# Substitutions in a nanobody directed against an Entotheonella toxin

## Sequences and site

Target (an Entotheonella toxin, possibly a single domain of it): MRLDYSYDDQKGAELRQRRNVGFEDVVRVFFKTHYWELRNDNPEQYLAIGELDDHFWSIVYEEWEDELGELLWLITFWPSTPREVERYYKYVYGE

Starting nanobody (VHH): QVQLQESGGGLVQAGDSLRLSCAASGRTESINAMGWFRQAPGKEREFVAASWRFNIIADSVKGRFTISRNNAKNTVYLQMNSLKPEDTAVYYCVAVVTFKLDDPRGGVNILYWGQGTQVTVSS

Backbone model:
């Protein structure tokens, strides 16, 4: 079965241990209203900010392409900082 | 503004197939992705499938459901095969509109929801 997102297994285990949630949980940010911005140019990496279950998450990711289509390569995530939440509200609601 | 119209729901027997359709109207040129969520009675709305830059299918329906999209018609389809009573739910279409920003380089993805179509699978 083809996965539409992926991540490094060791990083996933580290984050699940440390944060008690994993990439498989926070990836759902992408299926709700969310803000995203370019984080790095080389390689091209993005930061997504969105809300799940009354908590905001920040996710660093890349967009990869293979013969079966495109996929999200998830790099890391953290609970959003107050400034990141402010950016979400600014651009999503015009605040 | 984006308006979504679902169709194709109904009452079927376990093992049957149904095909749901969702057509978008309004300011459709900004639609980046379309997909489906469902909500069973007394449960939270859950993701089913999406056609974005990638097709994503929820684990609970992998192998039975497939998603396809006609960009020219701004229409997304959900093919549901081997239906089970646990698939009984209201199925909601979703469309994602992307507003791009220049500084910083980024954007906002906003989700618009349809009214839903009932799918009932009897034993």
């Amino acid at each position: 079965m083809r996965l539409d997102y992926s991540y490094d297994d060791q990083k996933g285990a580290e984050l699940r241990q440390r944060r008690n949630v994993g990439f498989e949980d926070v990836v759902r940010v992408f299926f709700k209203t969310h803000y995203w911005e370019l984080r790095n140019d080389n390689p091209e990496q993005y930061l997504a900010i969105g809300e799940l279950d009354d908590h905001f998450w920040s996710i660093v990711y890349e967009e990869w392409e293979d013969e079966l289509g495109e996929l999200l390569w998830l790099i890391t995530f953290w609970p959003s900082t107050p400034r990141e939440v402010e950016r979400y509200y600014k651009y999503v609601y015009g605040e | 503004q984006v308006q979504l119209q679902e169709s194709g729901g109904g009452l079927v027997q376990a093992g049957d197939s149904l095909r749901l359709s969702c057509a978008a109207s309004g300011r459709t040129e900004s639609i980046n992705a379309m997909g489906w969520f469902r909500q069973a009675p007394g449960k939270e709305r859950e993701f089913v499938a999406a056609s974005w830059r990638f097709n994503i299918i929820a684990d609970s329906v992998k192998g039975r459901f497939t998603i396809s999209r006609n960009n020219a018609k701004n229409t997304v389809y959900l093919q549901m095969n081997s239906l089970k009573p646990e698939d009984t739910a209201v199925y909601y279409c979703v469309a994602v509109v992307t507003f791009k920003l220049d500084d910083p380089r980024g954007g906002v993805n906003i989700l618009y929801w349809g009214q839903g179509t009932q799918v009932t699978v009897s034993s």

Residues were numbered sequentially along each chain, not by an antibody scheme. In the starting complex, the binder's CDR2 loop and nearby framework covered target Phe30, Phe31 and Leu72. CDR3 ran along the target strand from His34 to Leu38, forming backbone hydrogen bonds, and reached helical Tyr91 and Val92. All structures and outcomes came from computational prediction, and nothing was measured in a laboratory.

## Charged positions in CDR3 and CDR2

Step 1 combined L101E and R105E and gave a predicted loss of affinity. Binder Glu101 still lay against target Tyr91. Glu105 kept the backbone bond to target Leu38 but lacked the arginine's salt bridge to Glu44. The pose shifted, and binder Leu111 left target Lys32 and Thr33. Added negative charge near an acidic surface may have been responsible, although the substitutions were not separated.

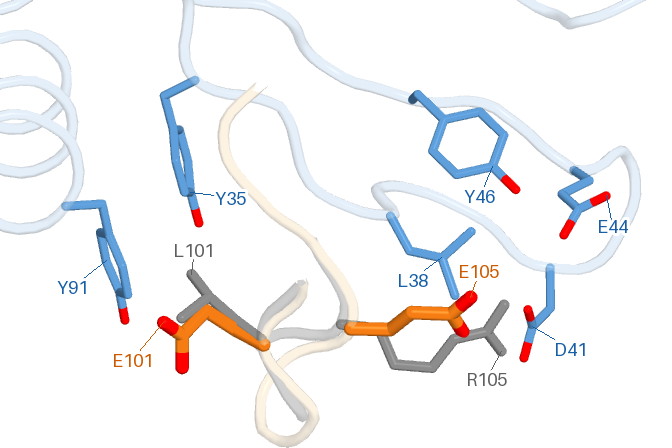
R105E and L101E near target Leu38, Glu44 and Tyr91, with old side chains in gray, new ones in orange and target residues in blue. The close-ups each come from a single predicted structure, whose polar contacts are dashed; only those that persist from model to model count as bonds in the text.

In step 2, R53I and G106E raised predicted affinity, and both entered the parent sequence, the running best design. Binder Ile53 gave up a salt bridge to target Glu63 but stayed against Glu70. Where glycine had made little contact, Glu106 hydrogen-bonded to target Tyr35 and formed a salt bridge with Arg87, despite lying close to the like-charged Glu37. These new bonds plausibly helped, but the gain belonged to the pair.

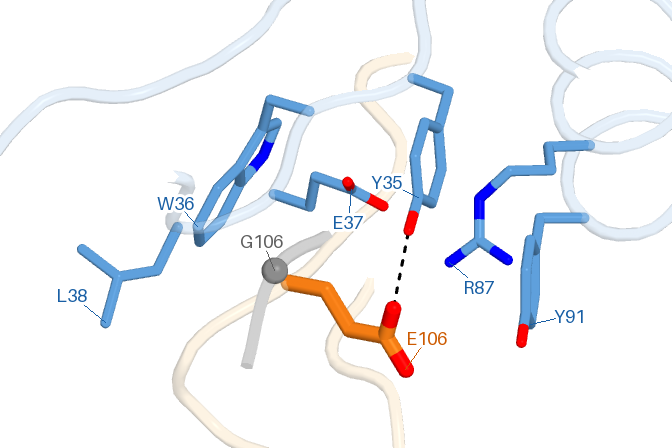
G106E with target Tyr35, Glu37 and Arg87.

## Around target Phe31 and Trp36

Step 3, S51L, produced a large predicted loss. Binder Ser51 had only grazed target Phe31, and leucine found no stable partner. Binder Ala33 lost its contact with Phe31, and Glu106 its bridge to target Arg87, suggesting that the larger side chain disturbed the binder's own loop arrangement.

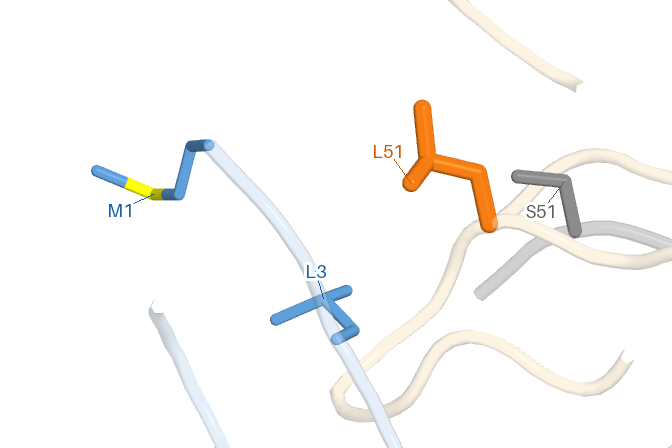
S51L with target Met1 and Leu3.

With V96W in step 4, predicted affinity fell sharply. Binder Val96 had rested on target Phe31, whereas the variant could not be placed reliably on the target. The indole ring was probably too large for this space.

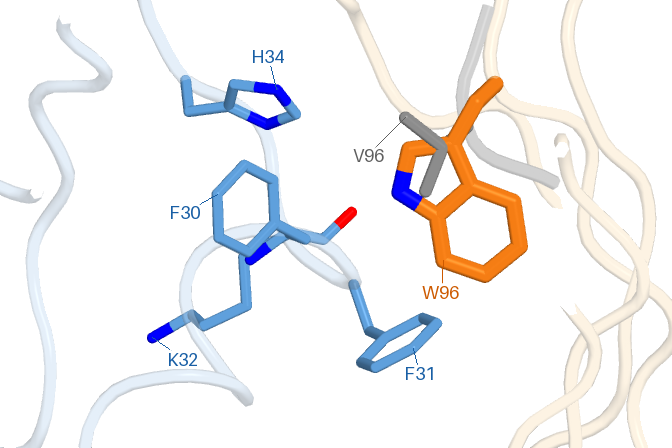
V96W with target Phe30, Phe31, Lys32 and His34.

Step 5 paired V96W with E106Y, and the predicted loss was again large. Binder Trp96 touched target Phe31 and hydrogen-bonded to the Phe30 backbone, but binder Ala33, Ala50 and Trp52 all lost contact with Phe31, consistent with crowding. Tyr106 remained against target Tyr35 and Glu37 without the glutamate's hydrogen bond or salt bridge.

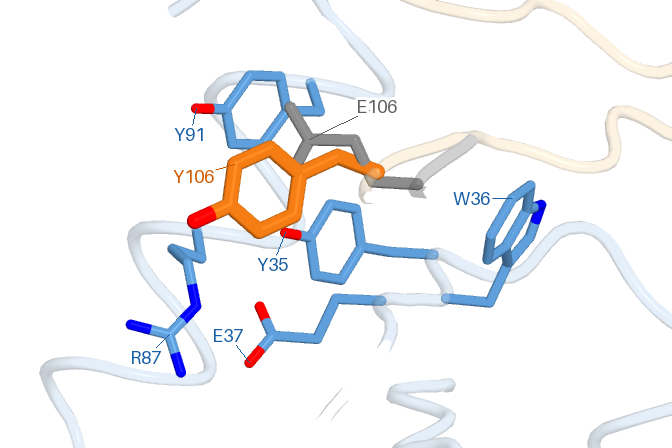
E106Y with target Tyr35, Glu37 and Arg87.

G107A, in step 6, lowered predicted affinity greatly. Binder Gly107 had shared a backbone hydrogen bond with target Trp36, and adding a methyl group left no dependable model of the complex. The strand pairing may require glycine's small size or its unusual backbone freedom.

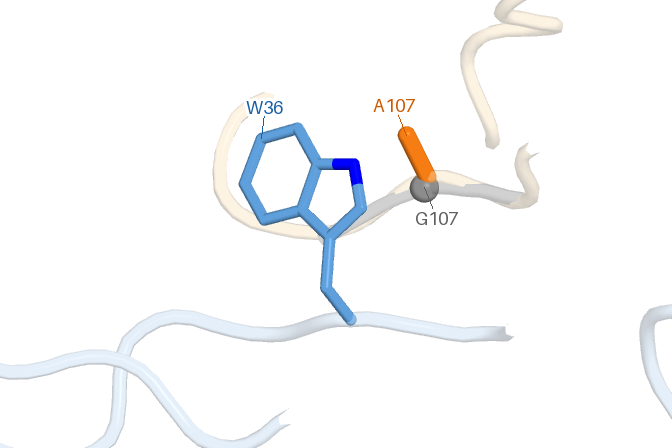
G107A with target Trp36.

## CDR2 and its neighbors

Step 7 introduced I53Y and V96D, with a large predicted loss. The original binder residues had contacted target Glu70 and Phe31, respectively, but the variant's placement was uncertain. Burying aspartate against a phenyl ring would be costly, although the tyrosine may also have contributed.

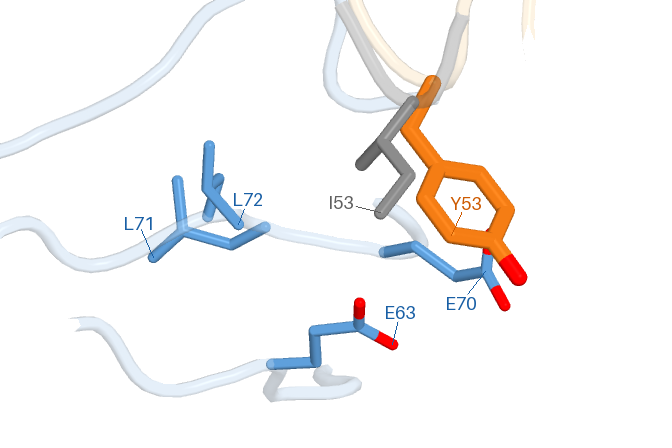
I53Y with target Glu63, Glu70 and Leu72, the variant superimposed on the earlier design's pose.

In step 8, F54W and L101P caused a steep fall in predicted affinity. Binder Phe54 had fitted among target Asp4, Tyr5, Val27, Phe31 and Leu72, while Leu101 had met target Tyr91. No reliable complex emerged. Either an oversized ring or a proline constraining CDR3 could have been the cause.

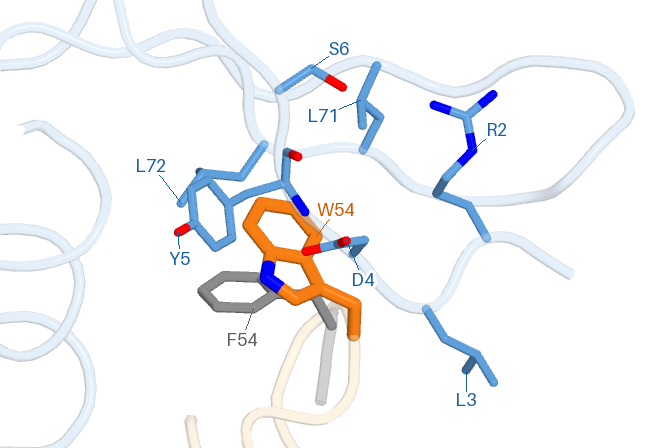
F54W with target Asp4, Tyr5 and Leu72, the variant superimposed on the earlier design's pose.

I53M with V96S, in step 9, also gave a large predicted loss. Binder Met53 preserved the contact with target Glu70, but Ser96 no longer held Phe31, and binder Trp52 and Phe54 lost that ring too. Together with the tryptophan and aspartate variants, this suggested that position 96 suited a compact, nonpolar side chain.

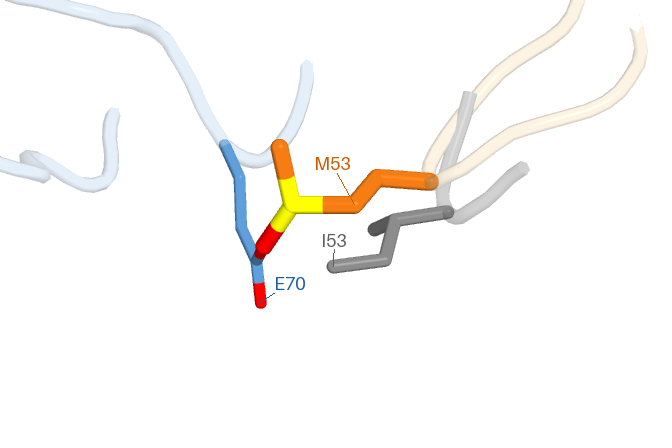
I53M with target Glu70, the old binder superimposed on the new pose.

Step 10 combined I56W and L111S, and predicted affinity fell far below that of the parent sequence. Binder Trp56 extended the isoleucine's contact with target Phe31 to Tyr5 and Val27, and Ser111 added a hydrogen bond to target Thr33. These added contacts did not explain the loss, though binder Glu44 now approached target Asp53 and Asp54, a possible source of repulsion.

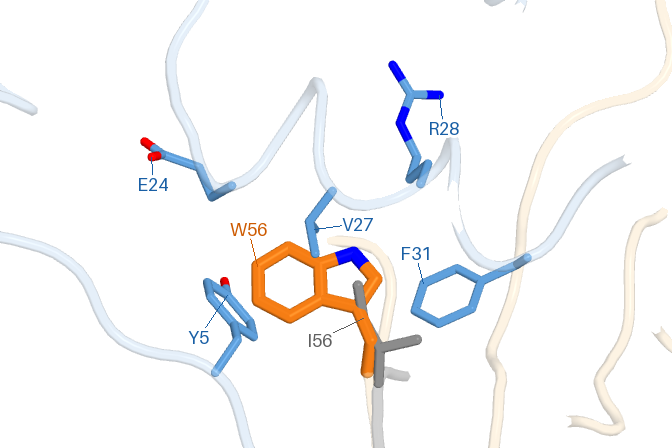
I56W with target Tyr5, Val27 and Phe31.

Step 11, N55T, yielded a predicted gain and was carried forward. Binder Asn55 had only brushed target Asp4, and threonine was similarly marginal beside Leu3. The contacts offered no explanation, but the β-branched residue may have steadied CDR2.

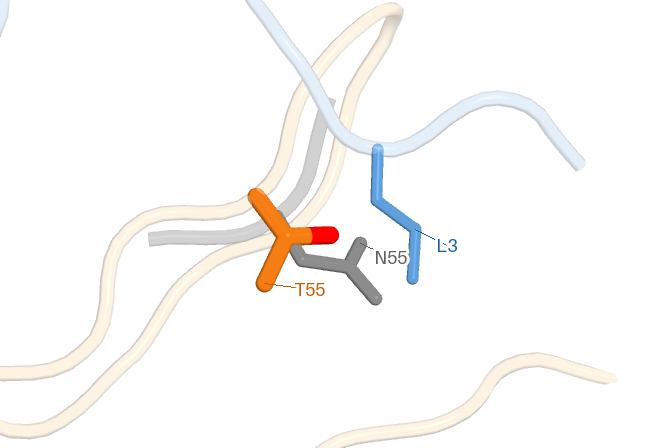
N55T with target Leu3.

After I56L in step 12, predicted affinity rose, and the substitution joined the parent sequence. Binder Leu56 retained contacts with target Val27 and Phe31 and added Arg28. Leucine matches isoleucine in size but branches farther from the backbone, which apparently fitted this helix better.

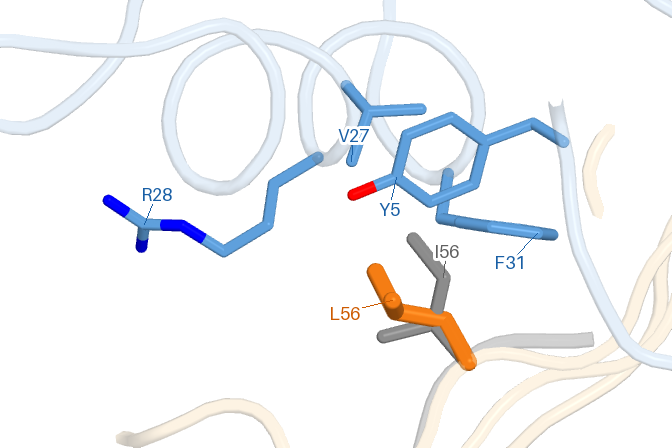
I56L with target Val27, Arg28 and Phe31.

Step 13 joined the reversal L56I to R105I and brought a large predicted loss. Binder Ile56 lost target Val27. Ile105 kept the backbone bond to target Leu38 but lacked the arginine's packing there and its salt bridge, by then made with Asp41. Step 12 had already favored leucine, and removing the charge probably added to the cost.

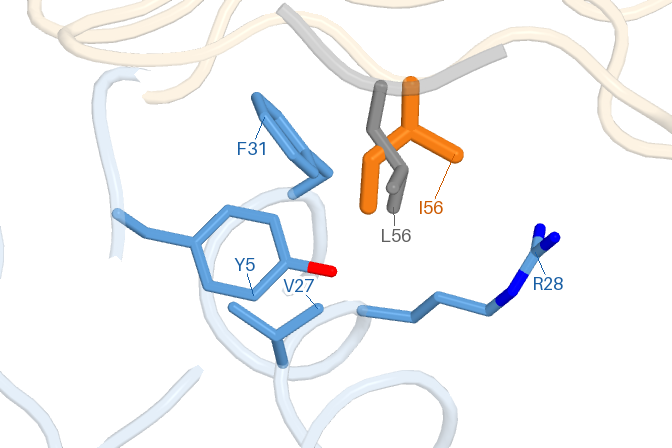
L56I with target Val27, Arg28 and Phe31.

In step 14, L56E sharply reduced predicted affinity. Binder Glu56 left target Val27, Arg28 and Phe31 for Arg2. The binder shifted, pulling its Ala33 and Ala50 off target Phe31 and its Trp52 off Phe30. A carboxylate appeared poorly suited to this largely nonpolar patch, even with Arg28 nearby.

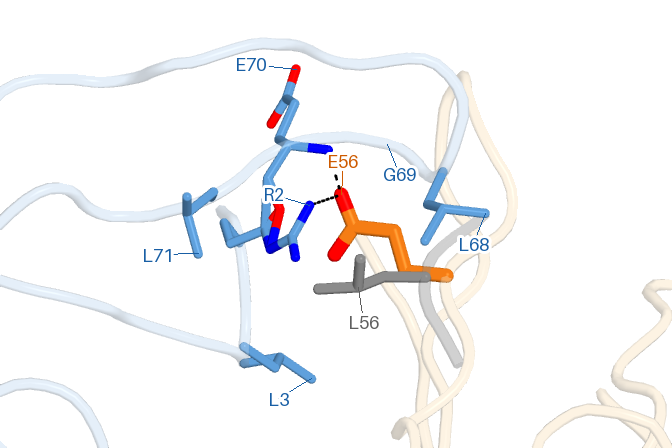
L56E with target Arg2 and Leu3, the old binder superimposed on the new pose.

## CDR3 along the target strand and Tyr91

Step 15, N109V, resulted in a large predicted loss. Binder Asn109 had engaged target His34 through backbone pairing, a further hydrogen bond and packing, whereas the variant had no trustworthy placement. Valine lacks the polar amide that probably helped to secure this end of the strand.

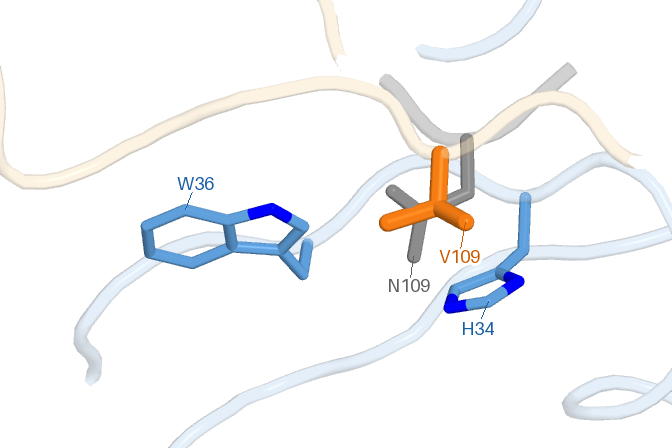
N109V with target His34 and Trp36.

With L101H and I110F in step 16, predicted affinity fell. Binder His101 stayed on target Tyr91, and Phe110 pressed against Thr33 and Val92, which isoleucine had scarcely reached. Binder Val108 lost target Tyr35 while Glu106 gained a hydrogen bond to target Tyr91. These mixed changes pointed to no clear cause.

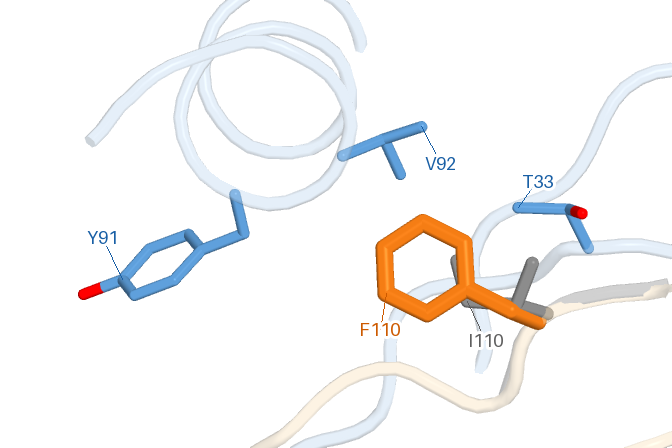
I110F with target Thr33, Tyr91 and Val92.

For G107F in step 17, the predicted loss was large. The backbone bond to target Trp36 disappeared, and the binder moved, withdrawing its Ala33, Phe47 and Ala50 from target Phe31. As with alanine, a side chain at this position seemed incompatible with the strand pairing.

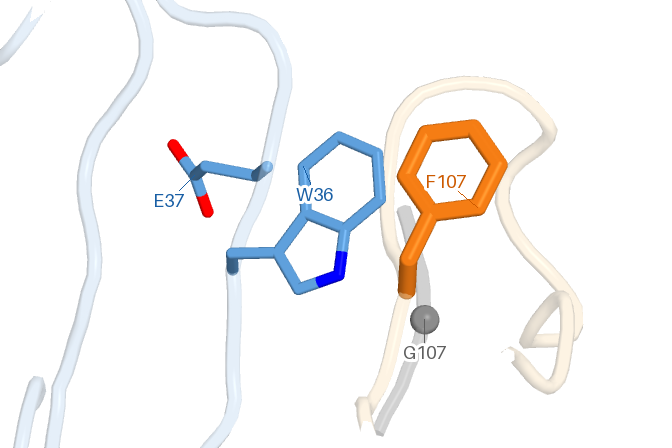
G107F with target Trp36 and Glu37.

Step 18, L101I, left predicted affinity essentially unchanged, and the parent sequence kept leucine. Binder Ile101 maintained contact with target Tyr91 and added Tyr35, suggesting that either aliphatic shape was acceptable.

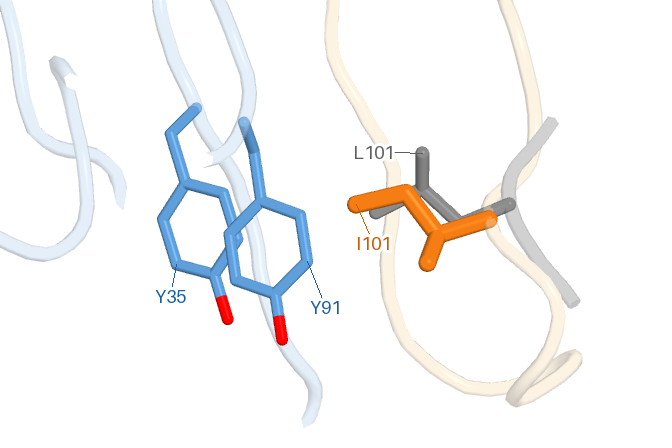
L101I with target Tyr35 and Tyr91.

In step 19, L56Y and V108F led to a large predicted loss. Binder Phe108 kept the valine's partners, target Tyr35, Tyr91 and Val92, but Tyr56 left the helix around target Phe31 and only skimmed Leu3 and Asp4. The pose shifted, perhaps because one or both rings were too bulky.

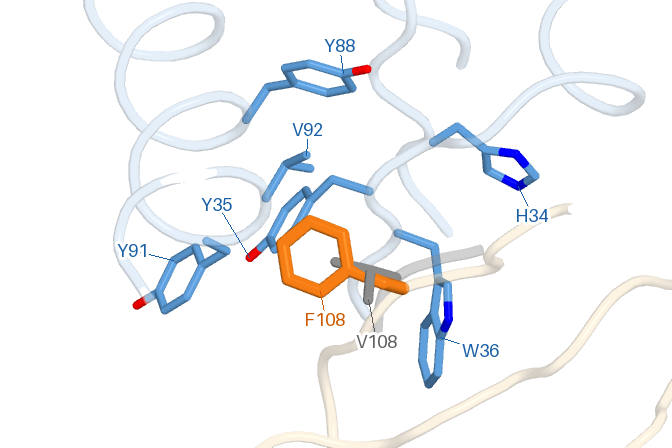
V108F with target Tyr35, Tyr91 and Val92.

## The interface as a whole

The best design was the one reached in step 12: QVQLQESGGGLVQAGDSLRLSCAASGRTESINAMGWFRQAPGKEREFVAASWIFTLIADSVKGRFTISRNNAKNTVYLQMNSLKPEDTAVYYCVAVVTFKLDDPREGVNILYWGQGTQVTVSS

It carried R53I, N55T, I56L and G106E, with a large predicted gain over the start and a confidently modelled interface. In this complex, binder Thr55 formed a backbone hydrogen bond with target Leu3. Glu106 kept its bond to target Tyr35 but no longer bridged to Arg87.

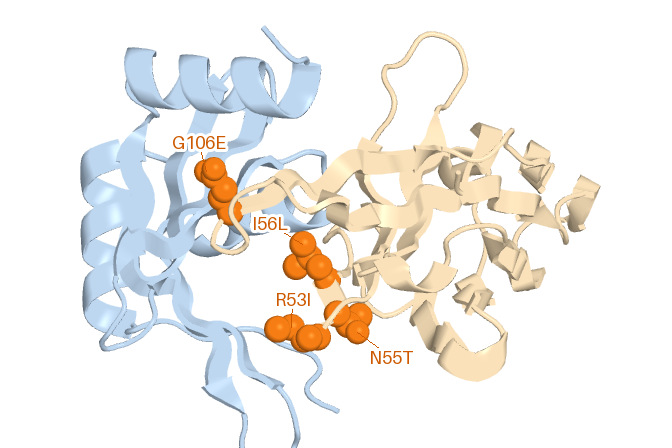
The whole final complex, with the target in pale blue, the binder in pale orange and side chains that differ from the start as orange spheres.

The predictions favored a close nonpolar enclosure of target Phe31, built from binder Ala33, Phe47, Ala50, Trp52, Phe54, Leu56 and Val96. Leucine at 56 and valine at 96 fared best among the residues tried, with small serine preferred at 51 and threonine at 55. Along the target strand, they favored backbone pairing through a positively charged Arg105, glycine at 107 and polar Asn109, with aliphatic residues at 101 and 108 against target Tyr91. Binder Ile53 and Glu106 were supported only as a pair, and Arg105 only through combined substitutions. The predictions argued against extra bulk or negative charge around Phe31, a side chain at 107, and removal of the polar groups at 105 and 109.